Researcher: What surface does this minibinder cover? The target is an unannotated Actinomycetota protein, possibly just one domain of it.

Target: MTVIGIDRDQSAIDRATNRLSPYADRLKTAHYTFDRIGDVVQSFGYQEITGALFDLGVSSMQLDESDRGFSYSHEAPLDMRMDASQGLTAAEIVNTYEPGQLVRILRTYGEEKFATRIVESIVKARNKAPLNSTTELAALVKEAIPAATRRTGGNPAKRTFQALRIETNDELGAVSRALPIAMQLLSVGARLVVMSFQSLEDRIVKELFVASTTSGTPRNLPFELPEFAAKFSLVVKGSETPTEEELIENSRSASVRLRAVEKVAA

Starting binder: SFFIAIFNPPGGPFPLAFFFSSGSSLSSSDKKKIEEIIEKFVEALEEVEDDDTPDEKLDKILDKLGIFFGKKTLKIIKKILLR

Modelled complex:
Amino acid sequence: MTVIGIDRDQSAIDRATNRLSPYADRLKTAHYTFDRIGDVVQSFGYQEITGALFDLGVSSMQLDESDRGFSYSHEAPLDMRMDASQGLTAAEIVNTYEPGQLVRILRTYGEEKFATRIVESIVKARNKAPLNSTTELAALVKEAIPAATRRTGGNPAKRTFQALRIETNDELGAVSRALPIAMQLLSVGARLVVMSFQSLEDRIVKELFVASTTSGTPRNLPFELPEFAAKFSLVVKGSETPTEEELIENSRSASVRLRAVEKVAA
Amino acid sequence: SFFIAIFNPPGGPFPLAFFFSSGSSLSSSDKKKIEEIIEKFVEALEEVEDDDTPDEKLDKILDKLGIFFGKKTLKIIKKILLR
Repeated sequence: MTVIGIDRDQSAIDRATNRLSPYADRLKTAHYTFDRIGDVVQSFGYQEITGALFDLGVSSMQLDESDRGFSYSHEAPLDMRMDASQGLTAAEIVNTYEPGQLVRILRTYGEEKFATRIVESIVKARNKAPLNSTTELAALVKEAIPAATRRTGGNPAKRTFQALRIETNDELGAVSRALPIAMQLLSVGARLVVMSFQSLEDRIVKELFVASTTSGTPRNLPFELPEFAAKFSLVVKGSETPTEEELIENSRSASVRLRAVEKVAA
Repeated sequence: SFFIAIFNPPGGPFPLAFFFSSGSSLSSSDKKKIEEIIEKFVEALEEVEDDDTPDEKLDKILDKLGIFFGKKTLKIIKKILLR
């Protein structure tokens, strides 16, 4: 039996290779993007996988729970990239994105109810001079939020910085691309399980599983058409059973939500 | 980034895939956690027998990963995947 590690980050692959060198005949690594998973599996002489487990909690939990030491009280470059070799900086996002895109990011990823007011302040400021520092952005966000609501939580800029971190690092987009690929690789009768640790992750998984388990047969027909039949079925009915509800209710101590599908047709 | 672990059993029918979501770059704590996950997969390889069934192999793998899931979550994952 061989473990095959696939990661986009070459440094993670290099560390795994060095640490596990005594097991080199049982460990193989590949430097690929998520959309190449099928090519990697095929390169080992397989067309399908017999099961999959997605653990989404390795680093996305750290963005929500641990606050990776990102400080709004100390001046720093407005970057937020976890991989400085790729992608847009947070400065590039706030200075170049259309106002509507910024509002969408703040609402969707930050869950920010004052997104429009914050974006108006950002756009007004960036028209005078580019925004380049964390403390500058934090001050704009604080002033845009009504004074009566500023005391309801920690730092008022937290949701804005979370939203920018998610966008800069494409953390939710990576999940959205990887899940369909892994589901297509399943053999018929094989199952895929997802462990989510935050509501934004779980929403993506839920929407995909609903779409993949819903028939495309025209509703005016009294029977299922095979060409429109759903290729997947829910193993866990939307985590709505008392047992799955107990898992949902474990948000503070275990923080895990499980969803699963079975492939029922090729 | 995703860390993907694929078990390619010798003479087995098809691989099992495990996907672990990580950010674009890993903190020192994240890298240590990824390394611990890989170590548990390798430990599972020491316990898997060539004549074990696919389900027996998966059961041994999941037992080693149970430290990262918790006992309750592990029981549910086994119920789903070992059916």

Modeller: It covers a largely hydrophobic stretch of the target's strands and nearby helices. The binder's second strand pairs with target G51 to D55, its first helix lies along target R15 to R26, and its last helix rests on target V193, M195 and L258. All structures and binding effects here are computed, so they are plausible estimates rather than measurements.

Researcher: With that design as the baseline, how does the binder variant F3N+I77R rank?

Modeller: Far below it in predicted binding. Binder F3, in the first strand, only grazes target G5 and I6, while I77, in the last helix, sits against target M195. The variant has no reliable placement. Burying arginine beside methionine could be costly, but either swap may be responsible.

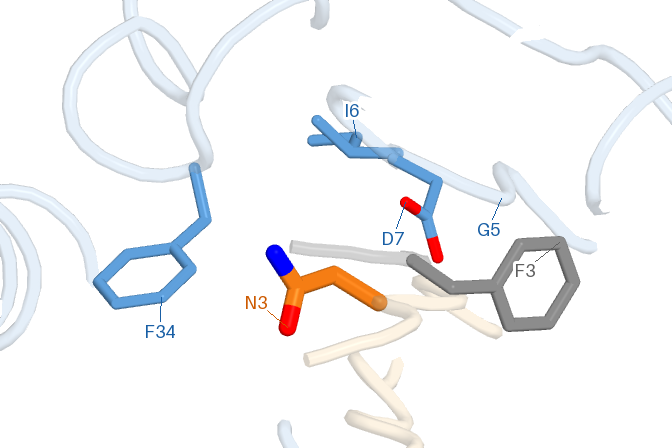
F3N near target G5, I6, D7 and F34, with the old side chain gray, the new one orange and target residues blue. Throughout, dashed lines are the polar contacts of just the one model drawn; the description keeps to bonds found in a majority of the models.

Researcher: What is the expected effect of L45I+L81N?

Modeller: It is expected to diminish binding sharply. Binder L45, in the first helix, meets target M1, V3 and R26, and L81, in the last, meets target R191 and V193. No convincing complex emerges. Isoleucine branches closer to the backbone and asparagine is polar, so both could spoil hydrophobic packing.

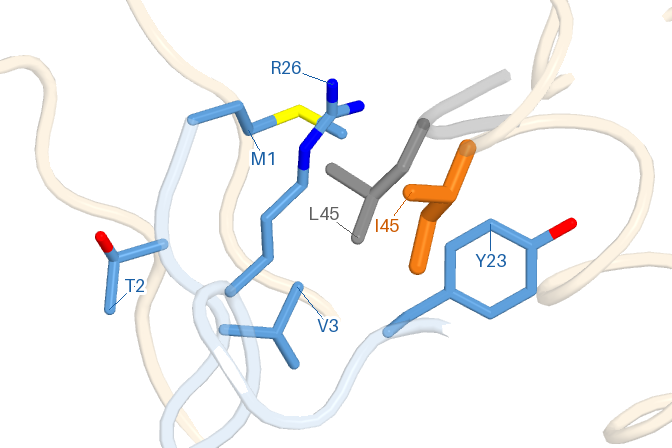
L45I with target M1, T2, V3, Y23 and R26.

Researcher: Does F7N improve, impair or maintain binding?

Modeller: It likely maintains it. Binder F7, in the first strand, hardly reaches target M1 and T2. Asparagine hydrogen-bonds to target Y46 and pairs its backbone with target M1. Elsewhere a salt bridge appears and some packing is lost, so the changes may cancel. The baseline keeps F7.

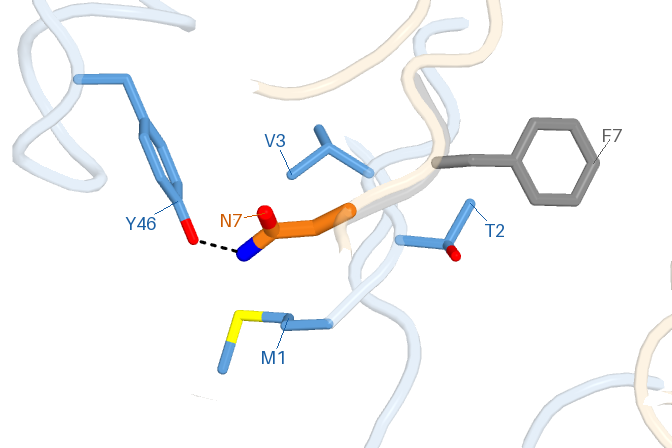
F7N beside target M1, T2, V3 and Y46.

Researcher: Does binding survive K57E intact?

Modeller: No, it is predicted to weaken greatly. Binder K57, in the second helix, lies against target M1, and with glutamate the model cannot settle on a pose. The shorter, oppositely charged side chain might disturb that packing or the binder's own helices, but this contact alone does not explain so large a loss.

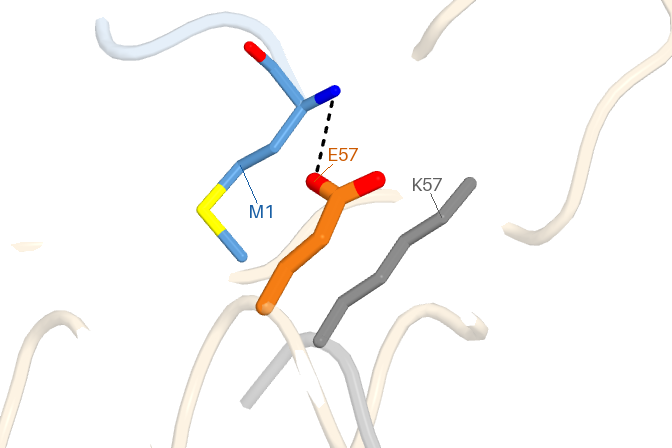
K57E next to target M1.

Researcher: Does F19R+E39K strengthen or weaken the complex?

Modeller: It weakens the modelled complex severely, leaving no dependable pose. Binder F19, in the second strand, nestles among target I37, A52, F54 and A182, while E39, in the first helix, forms a salt bridge with target R19. One swap brings charge into a hydrophobic pocket and the other could turn attraction into repulsion.

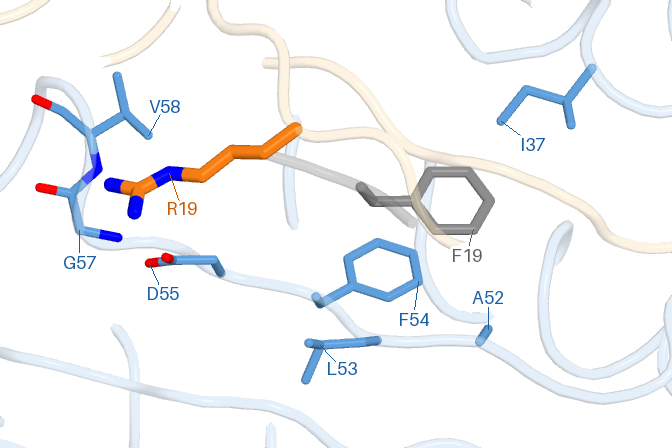
F19R, overlaid on the earlier design's pose, with target I37, A52 to D55, G57 and V58.

Researcher: Is the F14N variant a stronger or weaker binder than the baseline?

Modeller: A stronger one, by prediction. Binder F14, in the loop before the second strand, leans on target E48 and T50. Asparagine touches target E48 and I49 and adds a hydrogen bond to target T50 involving the backbone. A small polar residue probably suits this partly polar loop, though contacts also shift elsewhere, including a new salt bridge from binder K71 to target E249. F14N joins the baseline.

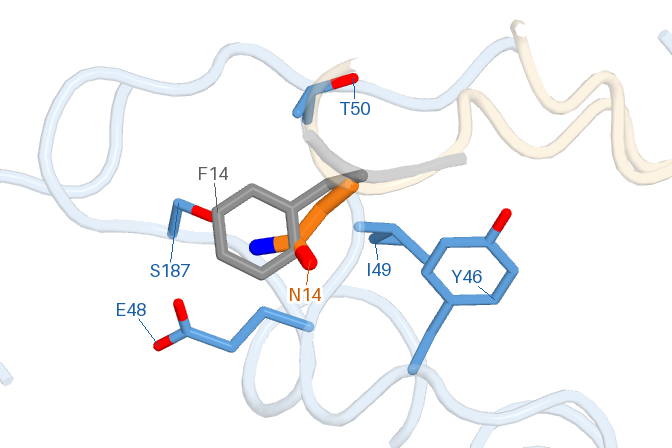
F14N among target Y46, E48, I49, T50 and S187.

Researcher: Where does F69T+I80F rank against the new baseline?

Modeller: Far below, with no trustworthy predicted pose. Binder F69, in the second helix, covers target L53 and M195. Binder I80, in the last helix, fits among target R191, V193, V235, V236 and A260. Threonine may leave a gap and phenylalanine may crowd its site, but their effects cannot be separated.

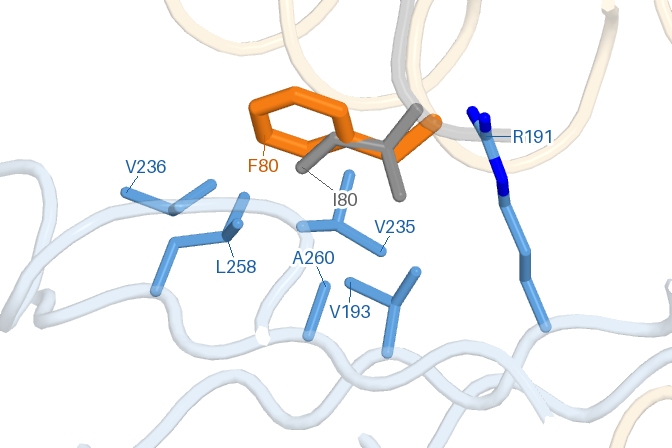
I80F with target R191, V193, V235, V236, L258 and A260.

Researcher: Briefly, what should F41Y do to binding?

Modeller: It is expected to diminish it greatly. Binder F41, in the first helix, makes no consistent target contact in this baseline, yet tyrosine leaves the placement uncertain. The contacts offer no explanation, although the added hydroxyl may sit poorly in the binder's own core.

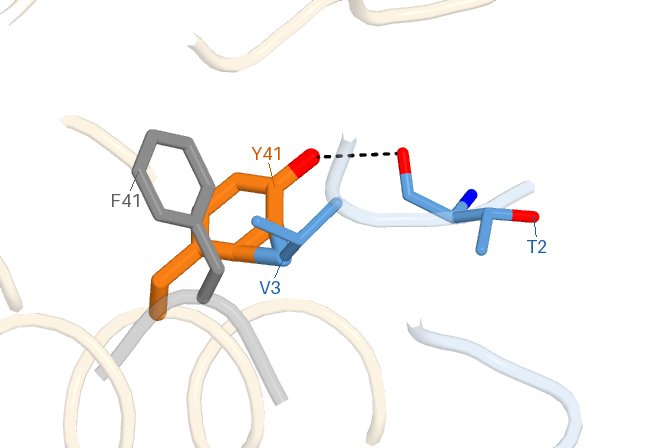
F41Y near target T2 and V3.

Researcher: What is your estimate for I80Q?

Modeller: It likely impairs binding badly. Binder I80 fills the hollow lined by target V193, V235, V236 and A260, and glutamine yields no credible pose. This swap stands alone, so the position matters. I infer that the hollow prefers a compact hydrophobic side chain, which would fit the phenylalanine variant too.

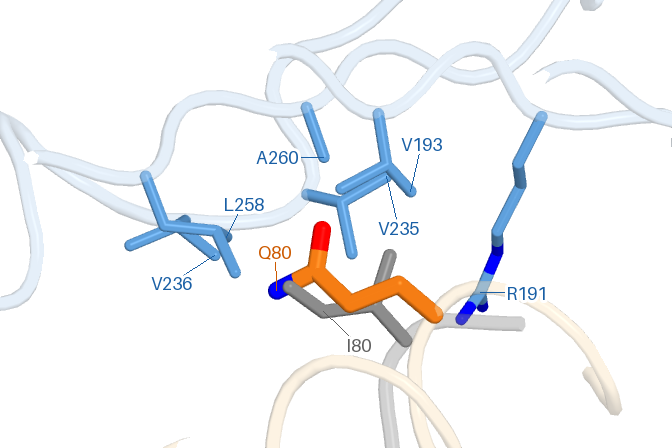
I80Q with target R191, V193, V235, V236, L258 and A260.

Researcher: Does binding stay intact with P10M+K31Y?

Modeller: No, predicted binding falls steeply and the pose becomes unreliable. Binder P10, in a loop, has no lasting target contact, and K31, in the first helix, only brushes target S11. Such slight contacts do not account for it, though losing proline could loosen the loop.

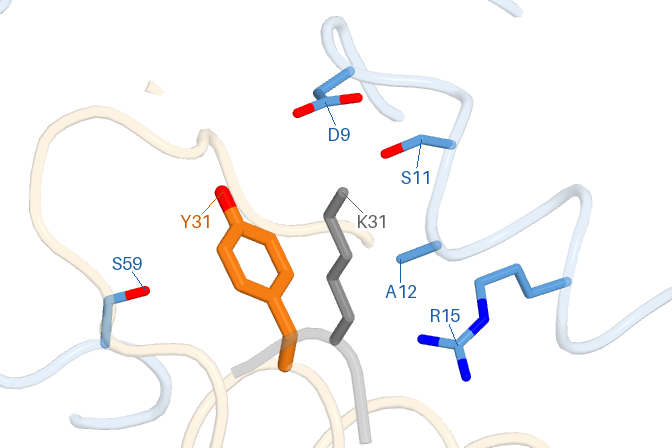
K31Y, overlaid on the earlier design's pose, with target D9, S11, A12, R15 and S59.

Researcher: Is the complex strengthened or weakened by I6L+I76K?

Modeller: Strengthened, the model predicts. In the binder's first strand, I6 barely reaches the target, whereas leucine packs against target V41, F44 and Y46 and pairs its backbone with target K28. In the last helix, binder I76 touches target E240 and L258. Lysine keeps the L258 contact and forms a salt bridge with E240, suiting a spot that is both greasy and acidic. Either swap could supply the gain, and both enter the baseline.

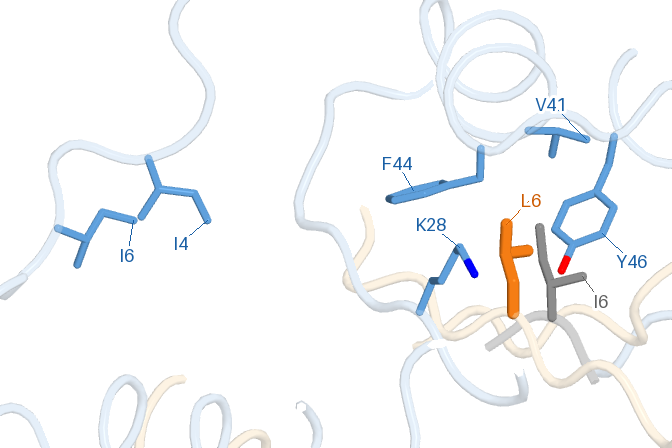
I6L among target I4, I6, K28, V41, F44 and Y46.

Researcher: Which describes the F19K variant better, stronger or weaker?

Modeller: Much weaker, according to the prediction. Binder F19 occupies the pocket of target I37, A52, F54 and A182 while its backbone pairs with target L53 and D55. Lysine gives no settled pose, presumably because that pocket offers its charge no partner.

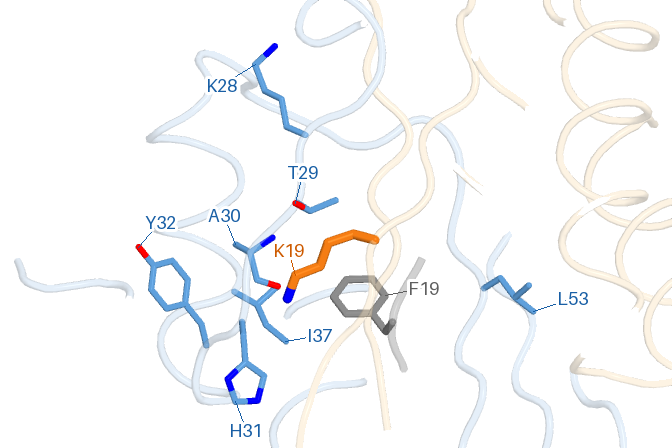
F19K, overlaid on the earlier design's pose, with target K28 to Y32, I37 and L53.

Researcher: How does D30E+F41Y compare with the baseline?

Modeller: It ranks far below in predicted binding, with no clear placement. In the binder's first helix, D30 hydrogen-bonds to target Q62 and F41 now touches target L27. F41Y was damaging alone, so it may be enough here, and the longer glutamate cannot be judged.

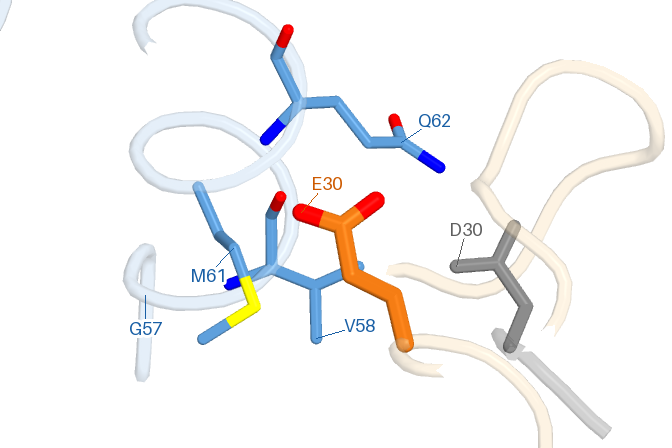
D30E, overlaid on the earlier design's pose, with target G57, V58, M61 and Q62.

Researcher: What effect is expected from K33M+L81F?

Modeller: Binding is expected to diminish heavily. Binder K33, in the first helix, rests on target V58, and L81 on target R191 and V193. The variant does not dock convincingly. The ring may be too bulky, and with the asparagine variant this suggests that position 81 needs leucine's shape, although neither swap appears alone.

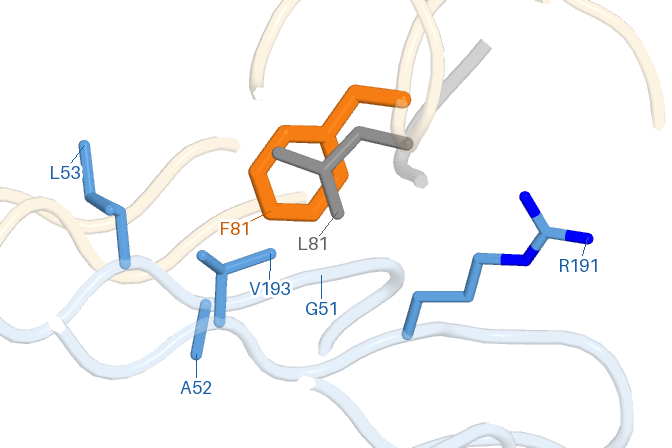
L81F beside target G51, A52, L53, R191 and V193.

Researcher: Would F3M+F19L improve, impair or maintain binding?

Modeller: It likely impairs it greatly, again without a reliable pose. Binder F3 now contacts target T29, and F19 still fills its pocket beside target F54. Both replacements are hydrophobic, so greasiness alone is not enough at one or both sites. The pocket may need an aromatic ring, which fits all three swaps at position 19, but F3M could contribute.

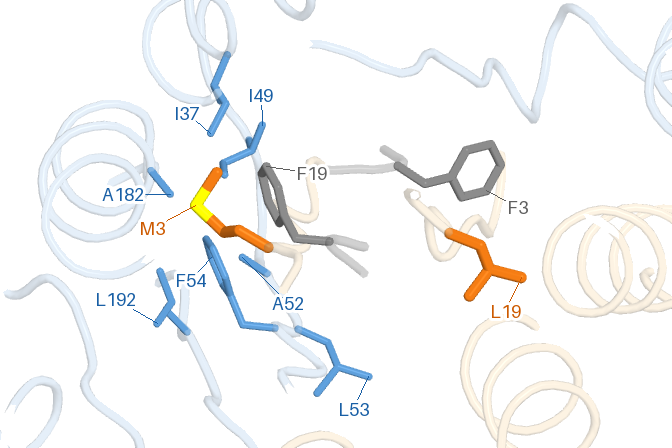
F3M+F19L, overlaid on the earlier design's pose, with target I37, I49, A52, L53, F54, A182 and L192.

Researcher: Does binding come through L16F+I38E intact?

Modeller: Yes, and it is predicted to improve. Binder L16, in the second strand, touches only target G51, while phenylalanine reaches target A52 and L53 as well. Binder I38, in the first helix, packs against target A16 and L20. Glutamate gives up A16, keeps L20 and forms a salt bridge with target R19. The binder's first strand also gains backbone pairing with target I6. Broader packing and matched charge could both help, and both swaps are kept.

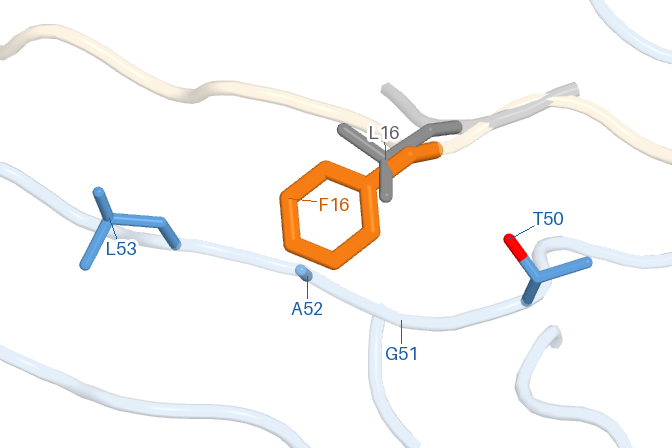
L16F against target T50, G51, A52 and L53.

Researcher: Which design is best overall?

Modeller: This one, carrying I6L+F14N+L16F+I38E+I76K. It ranks far above the start in predicted binding, and its interface is modelled with confidence.

Final binder: SFFIALFNPPGGPNPFAFFFSSGSSLSSSDKKKIEEIEEKFVEALEEVEDDDTPDEKLDKILDKLGIFFGKKTLKKIKKILLR

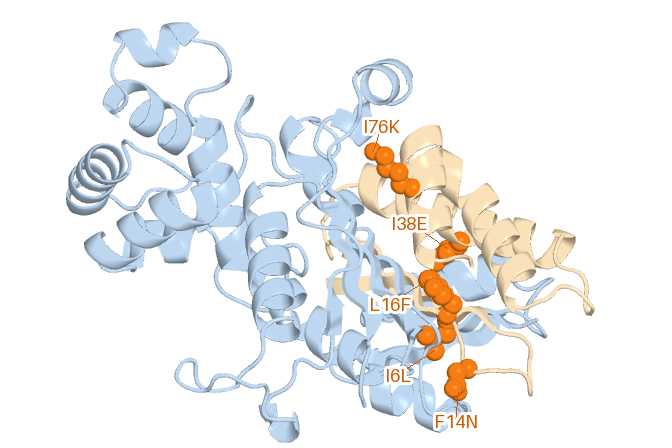
The whole final complex, with the target pale blue, the binder pale orange and the changed side chains as orange spheres.

Researcher: What does this target want from a binder?

Modeller: The predictions favor backbone pairing on two fronts, with the binder's first strand along target T2 to I6 and its second along target G51 to D55. They favor hydrophobic anchors, most clearly phenylalanine at binder position 19 and isoleucine at 80, with L45, F69, I77 and L81 packing alongside. Leucine at 6 and phenylalanine at 16 extend that packing, though each comes paired with another swap.

At the polar margins, they favor asparagine at binder position 14 and, with the same caveat about pairing, glutamate at 38 facing target R19 and lysine at 76 facing target E240. They disfavor charged or polar side chains in the hydrophobic pockets, and possibly extra bulk at 80 and 81. Binder F41 and K57 are best left alone, since tyrosine and glutamate there bring large predicted losses despite those positions' sparse contact with the target.